Interviewer: What surface does this binder cover?

Designer: A patch of strands and an adjoining loop on an Ig-like domain-containing protein from Enterobacterales. The 94-residue minibinder lies against it mainly through two helices. Every structure and outcome here is computed, and none is measured in a lab.

Interviewer: The target sequence is MRKTIGLIAILLVSSSTTATAGNNVYVKLSCENNTTVDITLKQQEQVGWADLSTPNGTRRAKFFMGAEDDKGVNSLTFSSLGIAFNIDYTADKKFTLKMISGGSGEYSCSVM

The starting binder is SSLIYPILLKEILLVAKGRGKLGRELSDEEIERYADAFESVFRDILAEAREAGVELSDEEEEEIVRAFRAAAKAILRGEPVSPETLAYFKRLAQ

Predicted complex (target, then binder):
């Protein structure tokens, strides 16, 4: 099973026969603090973005990097001029928004 | 300008944090692919800064991007950033 299928919000699962091909991957999260995060990733290019929406508006950050640590926690890092944040998740579909700049705090999230 | 250095430093720290989470060595091909992605994001951030009024010529942008890419690749390899690149960052910070 490909790693991208483990991203529980995938509406379109890449079934590419090669690692170099893929589809857009969608993840939409509802987080504490009246925040939503709408993630789109292009697996082949390692390119994507996340729209972070609050009552004050929507800000886009570009996908910077993904990593998996030795405890099985996956981290997706997004960055733009005004904000940077991580979306951390595990195989059990627990998501956490962790602000790095342009905000503060960590917030529990669920797939919409 | 002084506004560029904080931007550069933030992106370098993001590279370092991300590298620190990777539990394995990266191949040369993987390093180039990461560096391409980091550079693309960094160029977009610099474009946002220029649109917001930060003065940055095309020549200055290329110089900064080159230094950023070099630093990012060193970090991805688990190597120290070169003295030349560090000296450049120090000059930029002034």
């Amino acid at each position: 099973m490909r790693k991208t299928i483990g991203l529980i919000a995938i509406l379109l699962v890449s079934s590419s026969t090669t690692a170099t091909a893929g589809n857009n991957v969608y993840v939409k999260l509802s987080c504490e603090n009246n925040t939503t995060v709408d993630i789109t990733l292009k697996q082949q290019e390692q390119v994507g973005w996340a729209d972070l929406s609050t009552p004050n508006g929507t800000r886009r950050a570009k996908f910077f990097m993904g990593a998996e640590d030795d405890k099985g926690v996956n981290s997706l890092t997004f960055s733009s001029l005004g904000i940077a944040f991580n979306i951390d998740y595990t195989a059990d579909k627990k998501f956490t928004l962790k602000m790095i700049s342009g905000g503060s705090g960590e917030y529990s999230c669920s797939v919409m | 300008s002084s506004l560029i250095y904080p931007i550069l430093l933030k992106e370098i720290l993001l590279v370092a944090k991300g590298r620190g989470k990777l539990g394995r060595e990266l191949s040369d091909e993987e390093i180039e692919r990461y560096a391409d992605a980091f550079e693309s994001v960094f160029r977009d951030i610099l474009a946002e800064a220029r649109e917001a009024g930060v003065e940055l010529s095309d020549e200055e942008e290329e110089e900064i991007v080159r230094a950023f890419r070099a630093a990012a690749k060193a970090i991805l390899r688990g190597e120290p950033v070169s003295p030349e690149t560090l000296a450049y960052f120090k000059r930029l910070a002034q």

Each step mutates the parent sequence, the best design so far. Binder G23, in a loop, grazes target E68. Does G23P improve predicted recognition?

Designer: No, it worsens sharply, and the model cannot place the binder reliably. Proline may forbid a backbone shape that glycine allows.

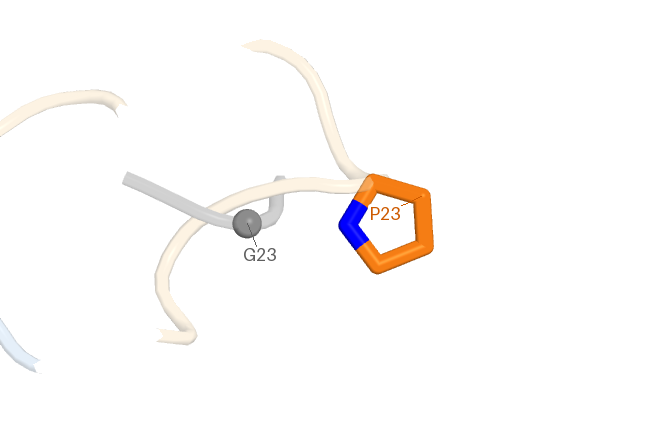
G23P, with no target residue near enough to draw; close-ups show old side chains in gray, new ones in orange and target residues in blue. Each close-up shows one of several predicted models, with close polar atoms joined by dashes; the description keeps to bonds found in a majority of the models.

Interviewer: Binder Y34, on helix 2, rests against target M65. With Y34R, is a firmer hold expected?

Designer: No, a far weaker one, with no dependable binding position. An aromatic ring suits methionine's greasy side chain, and charged arginine is probably a poor substitute.

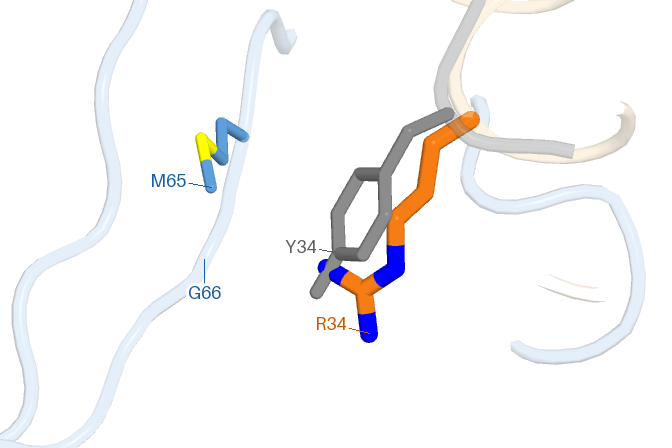
Y34R with target M65 and G66.

Interviewer: Binder V54 sits in a loop, without lasting target contact. What does V54A do to the modelled interaction?

Designer: It tightens it, so V54A enters the parent sequence. Alanine makes no lasting contact either, and binder K10 loses its hydrogen bond to target S79. The contacts don't explain the gain.

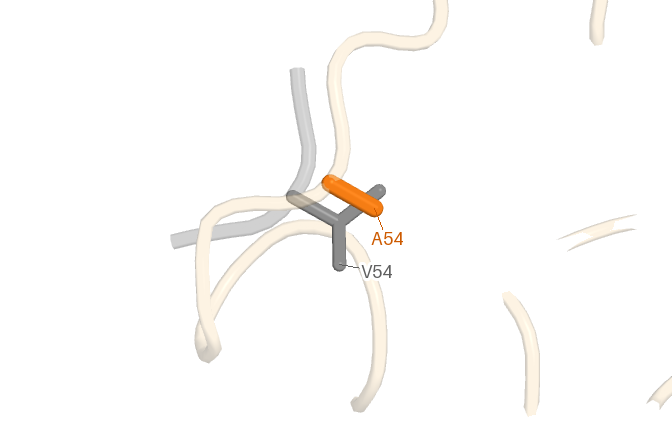
V54A, with no target residue near enough to draw.

Interviewer: Binder K17, on helix 1, also lacks a steady partner. Does K17Q improve predicted recognition?

Designer: Yes, and it is carried forward. Glutamine only brushes target I100, but binder K10 regains its bond to target S79, and binder L14 now meets target A84. A shorter, neutral side chain may let the helix settle better.

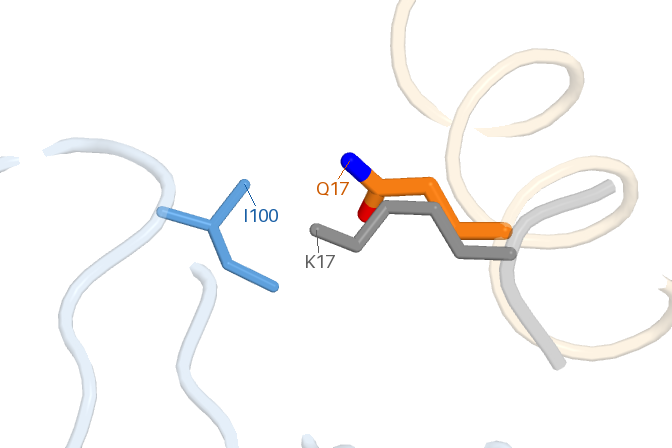
K17Q with target I100.

Interviewer: The binder's loop residue R24 lightly touches target R2, T4 and I5. Would R24W be expected to hold more firmly?

Designer: No, much less firmly, and the placement becomes uncertain. The loop may not accommodate a bulky ring, though such faint contacts offer little evidence.

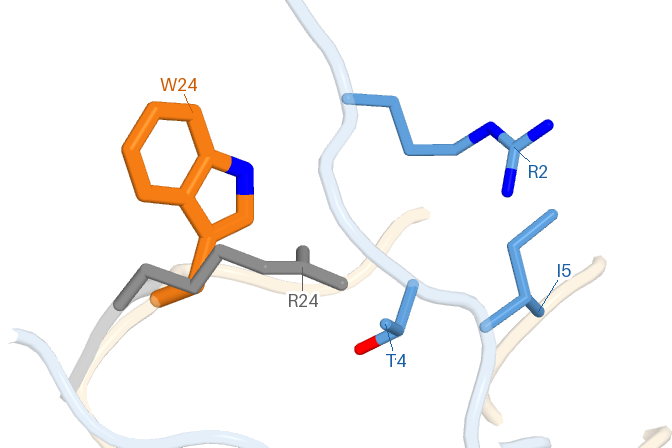
R24W with target R2, T4 and I5.

Interviewer: Binder D44, on helix 2, lies against target K62. What does D44F do to the predicted interaction?

Designer: It loosens it greatly, leaving no trustworthy complex. Aspartate complements lysine's positive charge, forming a salt bridge in the starting design. Phenylalanine removes that option and adds bulk, which likely explains the loss.

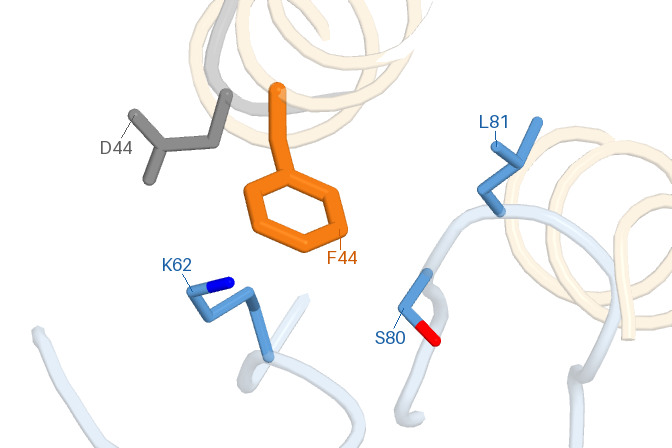
D44F with target K62, S80 and L81.

Interviewer: Binder R33, on the same helix, has no persistent target contact. Does R33Y improve modelled recognition?

Designer: No, it becomes far worse. Tyrosine just reaches target Q46, while binder L14 loses target A84 and binder I45 loses target S79. The ring may disturb how both helices sit.

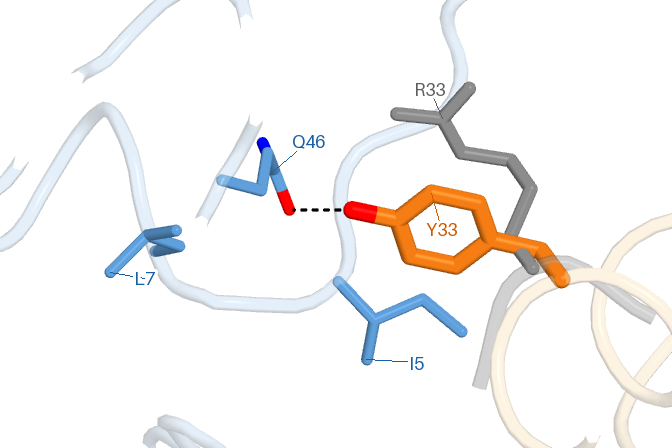
R33Y with target I5, L7 and Q46.

Interviewer: Binder E48, further along helix 2, leans on target L81 and hydrogen-bonds to its backbone. Is E48S predicted to hold more firmly?

Designer: No, far less firmly. Serine still touches L81, but the hydrogen bond disappears and the binder shifts, again losing the L14 and I45 contacts with target A84 and S79. Serine is probably too short to anchor this end.

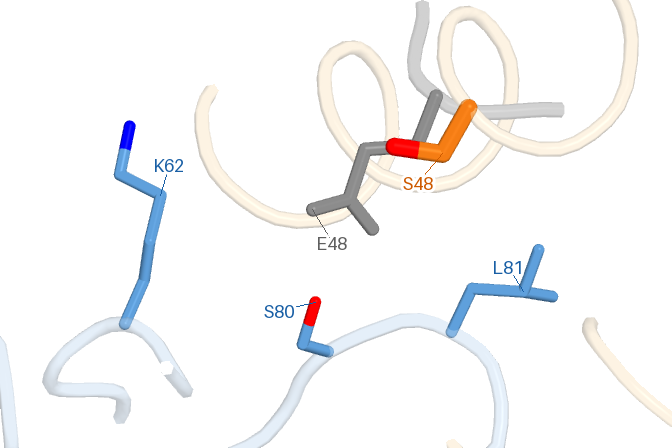
E48S with target K62, S80 and L81.

Interviewer: Binder L22, in the loop after helix 1, contacts target A67. What does L22E do to the computed interaction?

Designer: It loosens it severely, and no convincing arrangement emerges. A nonpolar contact gives way to a negative charge near target E68, D69 and D70, so repulsion is plausible.

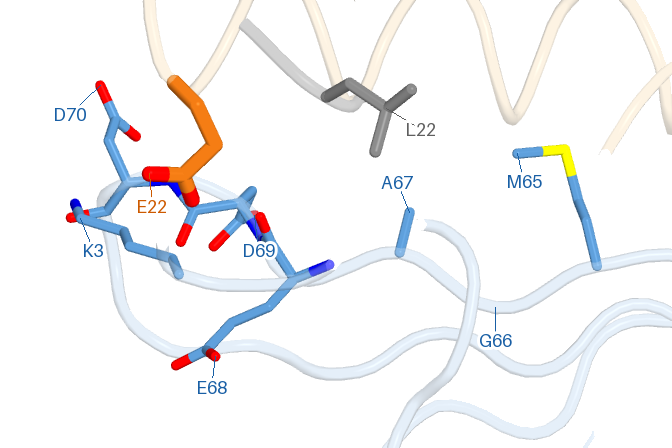
L22E with target residues including M65, A67, E68, D69 and D70.

Interviewer: Binder F38, on helix 2, nestles against target F64 and M65. Does F38V improve predicted recognition?

Designer: No, it falls steeply, and the model is unsure where the binder belongs. Short, branched valine probably cannot reach across to that hydrophobic pair, and it is also less comfortable in a helix.

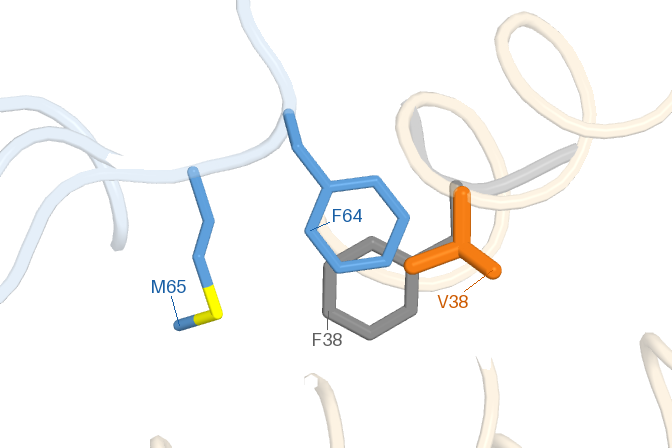
F38V with target F64 and M65.

Interviewer: Binder V15 meets target F64 from helix 1. Would V15Y give a firmer modelled hold?

Designer: No, a much weaker one, without a reliable fit. Pairing aromatic rings can be favorable, but tyrosine probably needs more room than this spot offers.

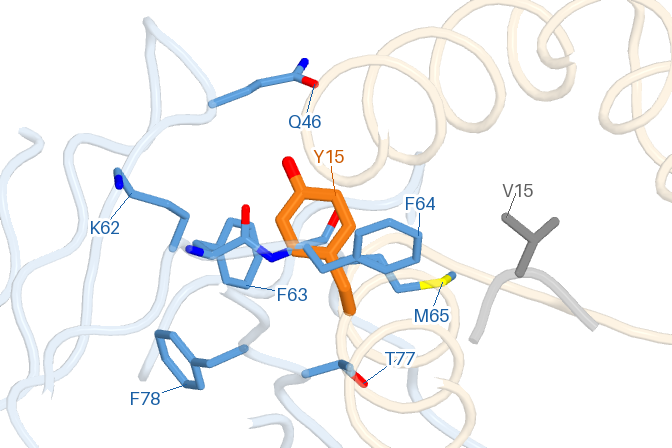
V15Y with target residues including F63, F64, M65 and T77.

Interviewer: Binder A37, on helix 2, makes no regular target contact. What does A37N do to the predicted interaction?

Designer: It tightens it, and A37N joins V54A and K17Q in the parent sequence. Asparagine rests on target Q46 and hydrogen-bonds to the backbone of target F63 and F64. Binder R33 gains bonds to the target's Q44 backbone and, through its own backbone, to Q46, while binder S40 bonds to target K62. An amide can both donate and accept hydrogen bonds, which likely suits this exposed strand backbone.

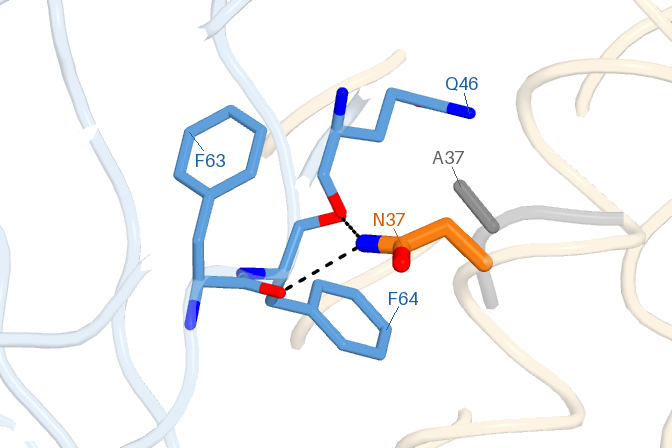
A37N with target Q46, F63 and F64.

Interviewer: Back to binder V15, against target F64. Does V15L improve computed recognition?

Designer: No, it worsens. Leucine keeps the F64 contact, but binder Q17 loses a hydrogen bond the parent makes to target T77, and binder R33 loses its bond to target Q46. Together with tyrosine's result, this suggests that extra bulk here pushes the partners apart.

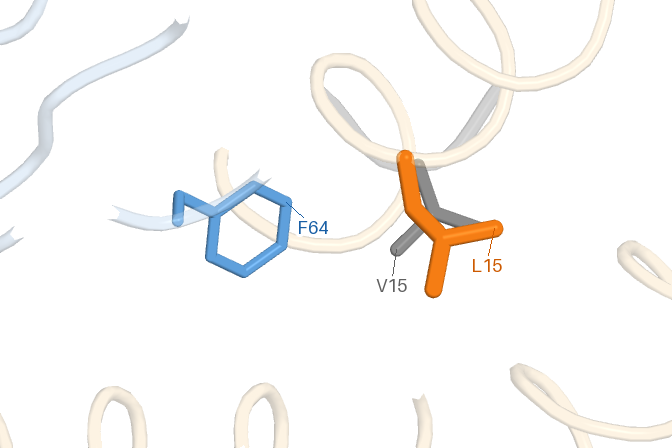
V15L with target F64.

Interviewer: Binder F38 still lies on target F64 and M65. Is F38Q expected to hold more firmly?

Designer: No, about as firmly as before, so the parent stays. Glutamine keeps F64 but not M65. Binder F68 now meets target F64, and binder K21 and G23 form backbone-to-backbone bonds with target D69 and E68. Against that, K21 stops resting on target S75, and the binder's R33 and S40 lose their bonds to Q46 and K62. Glutamine is longer than valine, so reach may matter more here than aromatic character.

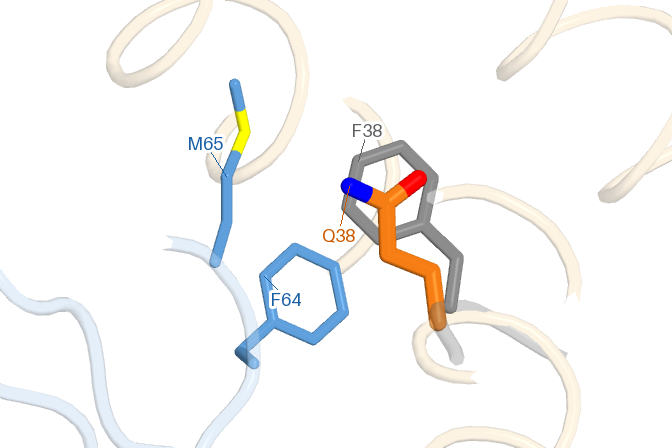
F38Q with target F64 and M65.

Interviewer: Binder G18, on helix 1, skims target M65 and A67. What does G18N do to the modelled interaction?

Designer: Nothing notable, and it is not kept. Asparagine lies against M65 and hydrogen-bonds to target T77, while binder K21 gains contact with A67. But binder Q17 loses its bonds to target T77 and N86, so the gains and losses seem to cancel.

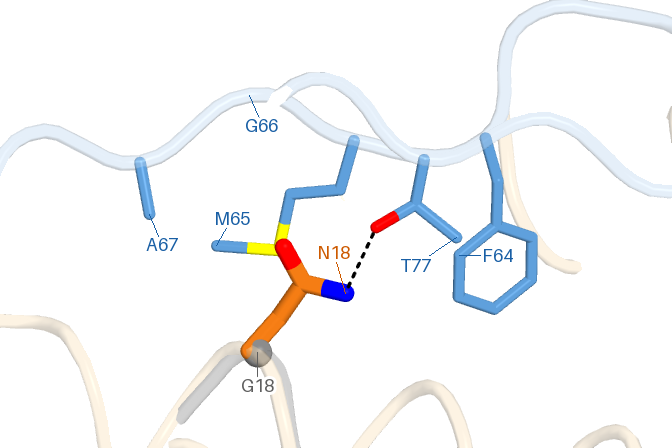
G18N with target F64, M65, G66, A67 and T77.

Interviewer: Binder E48 retains its contact with target L81 and its bond to that backbone. Does E48Y improve predicted recognition?

Designer: No, it drops drastically, and the binder has no well-defined position. Tyrosine has length, but its rigid ring probably cannot reproduce glutamate's bonding geometry.

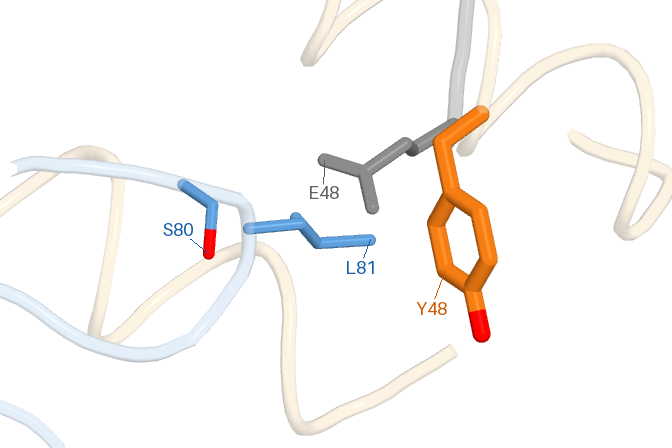
E48Y with target S80 and L81.

Interviewer: And with E48N replacing that same glutamate on target L81, is a firmer hold expected?

Designer: No, a far weaker one. Asparagine touches L81 without bonding to its backbone. Binder G23, R33 and N37 gain bonds to the backbone of target E68, E45 and Q46, respectively. However, binder K10 loses its bond to target S79, and binder L14 and Q17 lose their contacts with T77. All three replacements suggest that this site needs glutamate's reach and hydrogen-bond-accepting tip together.

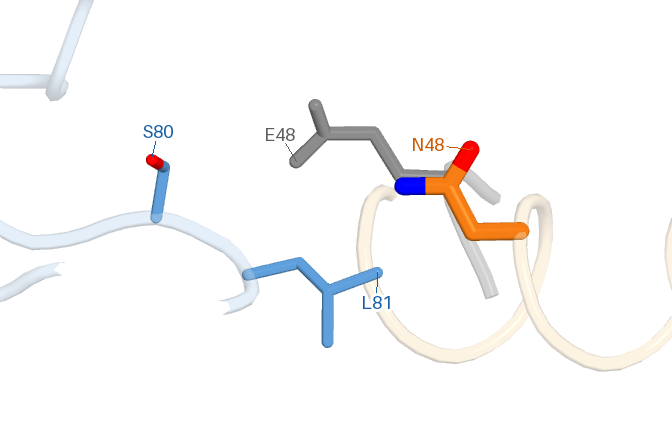
E48N with target S80 and L81.

Interviewer: Which design comes out best overall?

Designer: The one carrying K17Q/A37N/V54A. It is predicted to bind far better than the start, with a confidently modelled interface.

Its sequence is SSLIYPILLKEILLVAQGRGKLGRELSDEEIERYADNFESVFRDILAEAREAGAELSDEEEEEIVRAFRAAAKAILRGEPVSPETLAYFKRLAQ

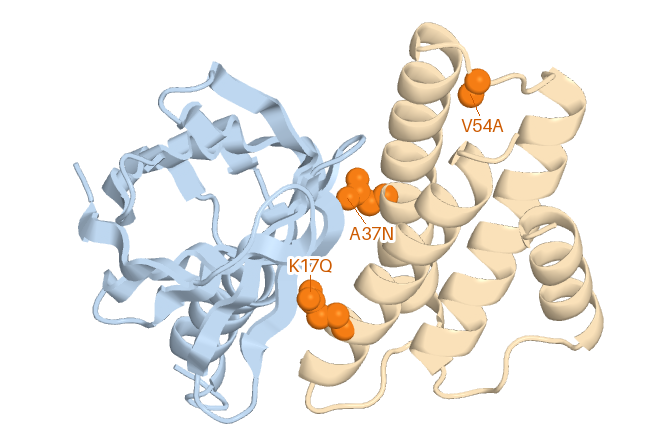
The final complex, with the target pale blue, the binder pale orange and side chains that differ from the start shown as orange spheres.

Interviewer: So what does this target want from a binder?

Designer: The predictions favor a fitted hydrophobic center on target F64 and M65. On the binder, that means a small nonpolar V15, an aromatic Y34, a nonpolar L22 extending to target A67, and enough reach at position 38, where phenylalanine and glutamine fare similarly. Binder L14 also covers target F64, A84 and I100, and binder I7 and I45 cover L81, though those three binder positions are untested.

Around that center, they favor well-placed polar groups: binder N37 on the backbone of target F63 and F64, Q17 beside target T77 and N86, D44 opposite target K62, and E48 on the target's L81 backbone. They also favor keeping binder G23 and, for reasons the contacts don't reveal, alanine at 54.

They disfavor extra bulk at binder position 15, aromatic rings at 24, 33, 44 and 48, proline at 23, charge at 22 or 34, and shorter substitutes such as valine at 38 or serine and asparagine at 48. A new hydrogen bond appears to help when it adds to the existing network without displacing another.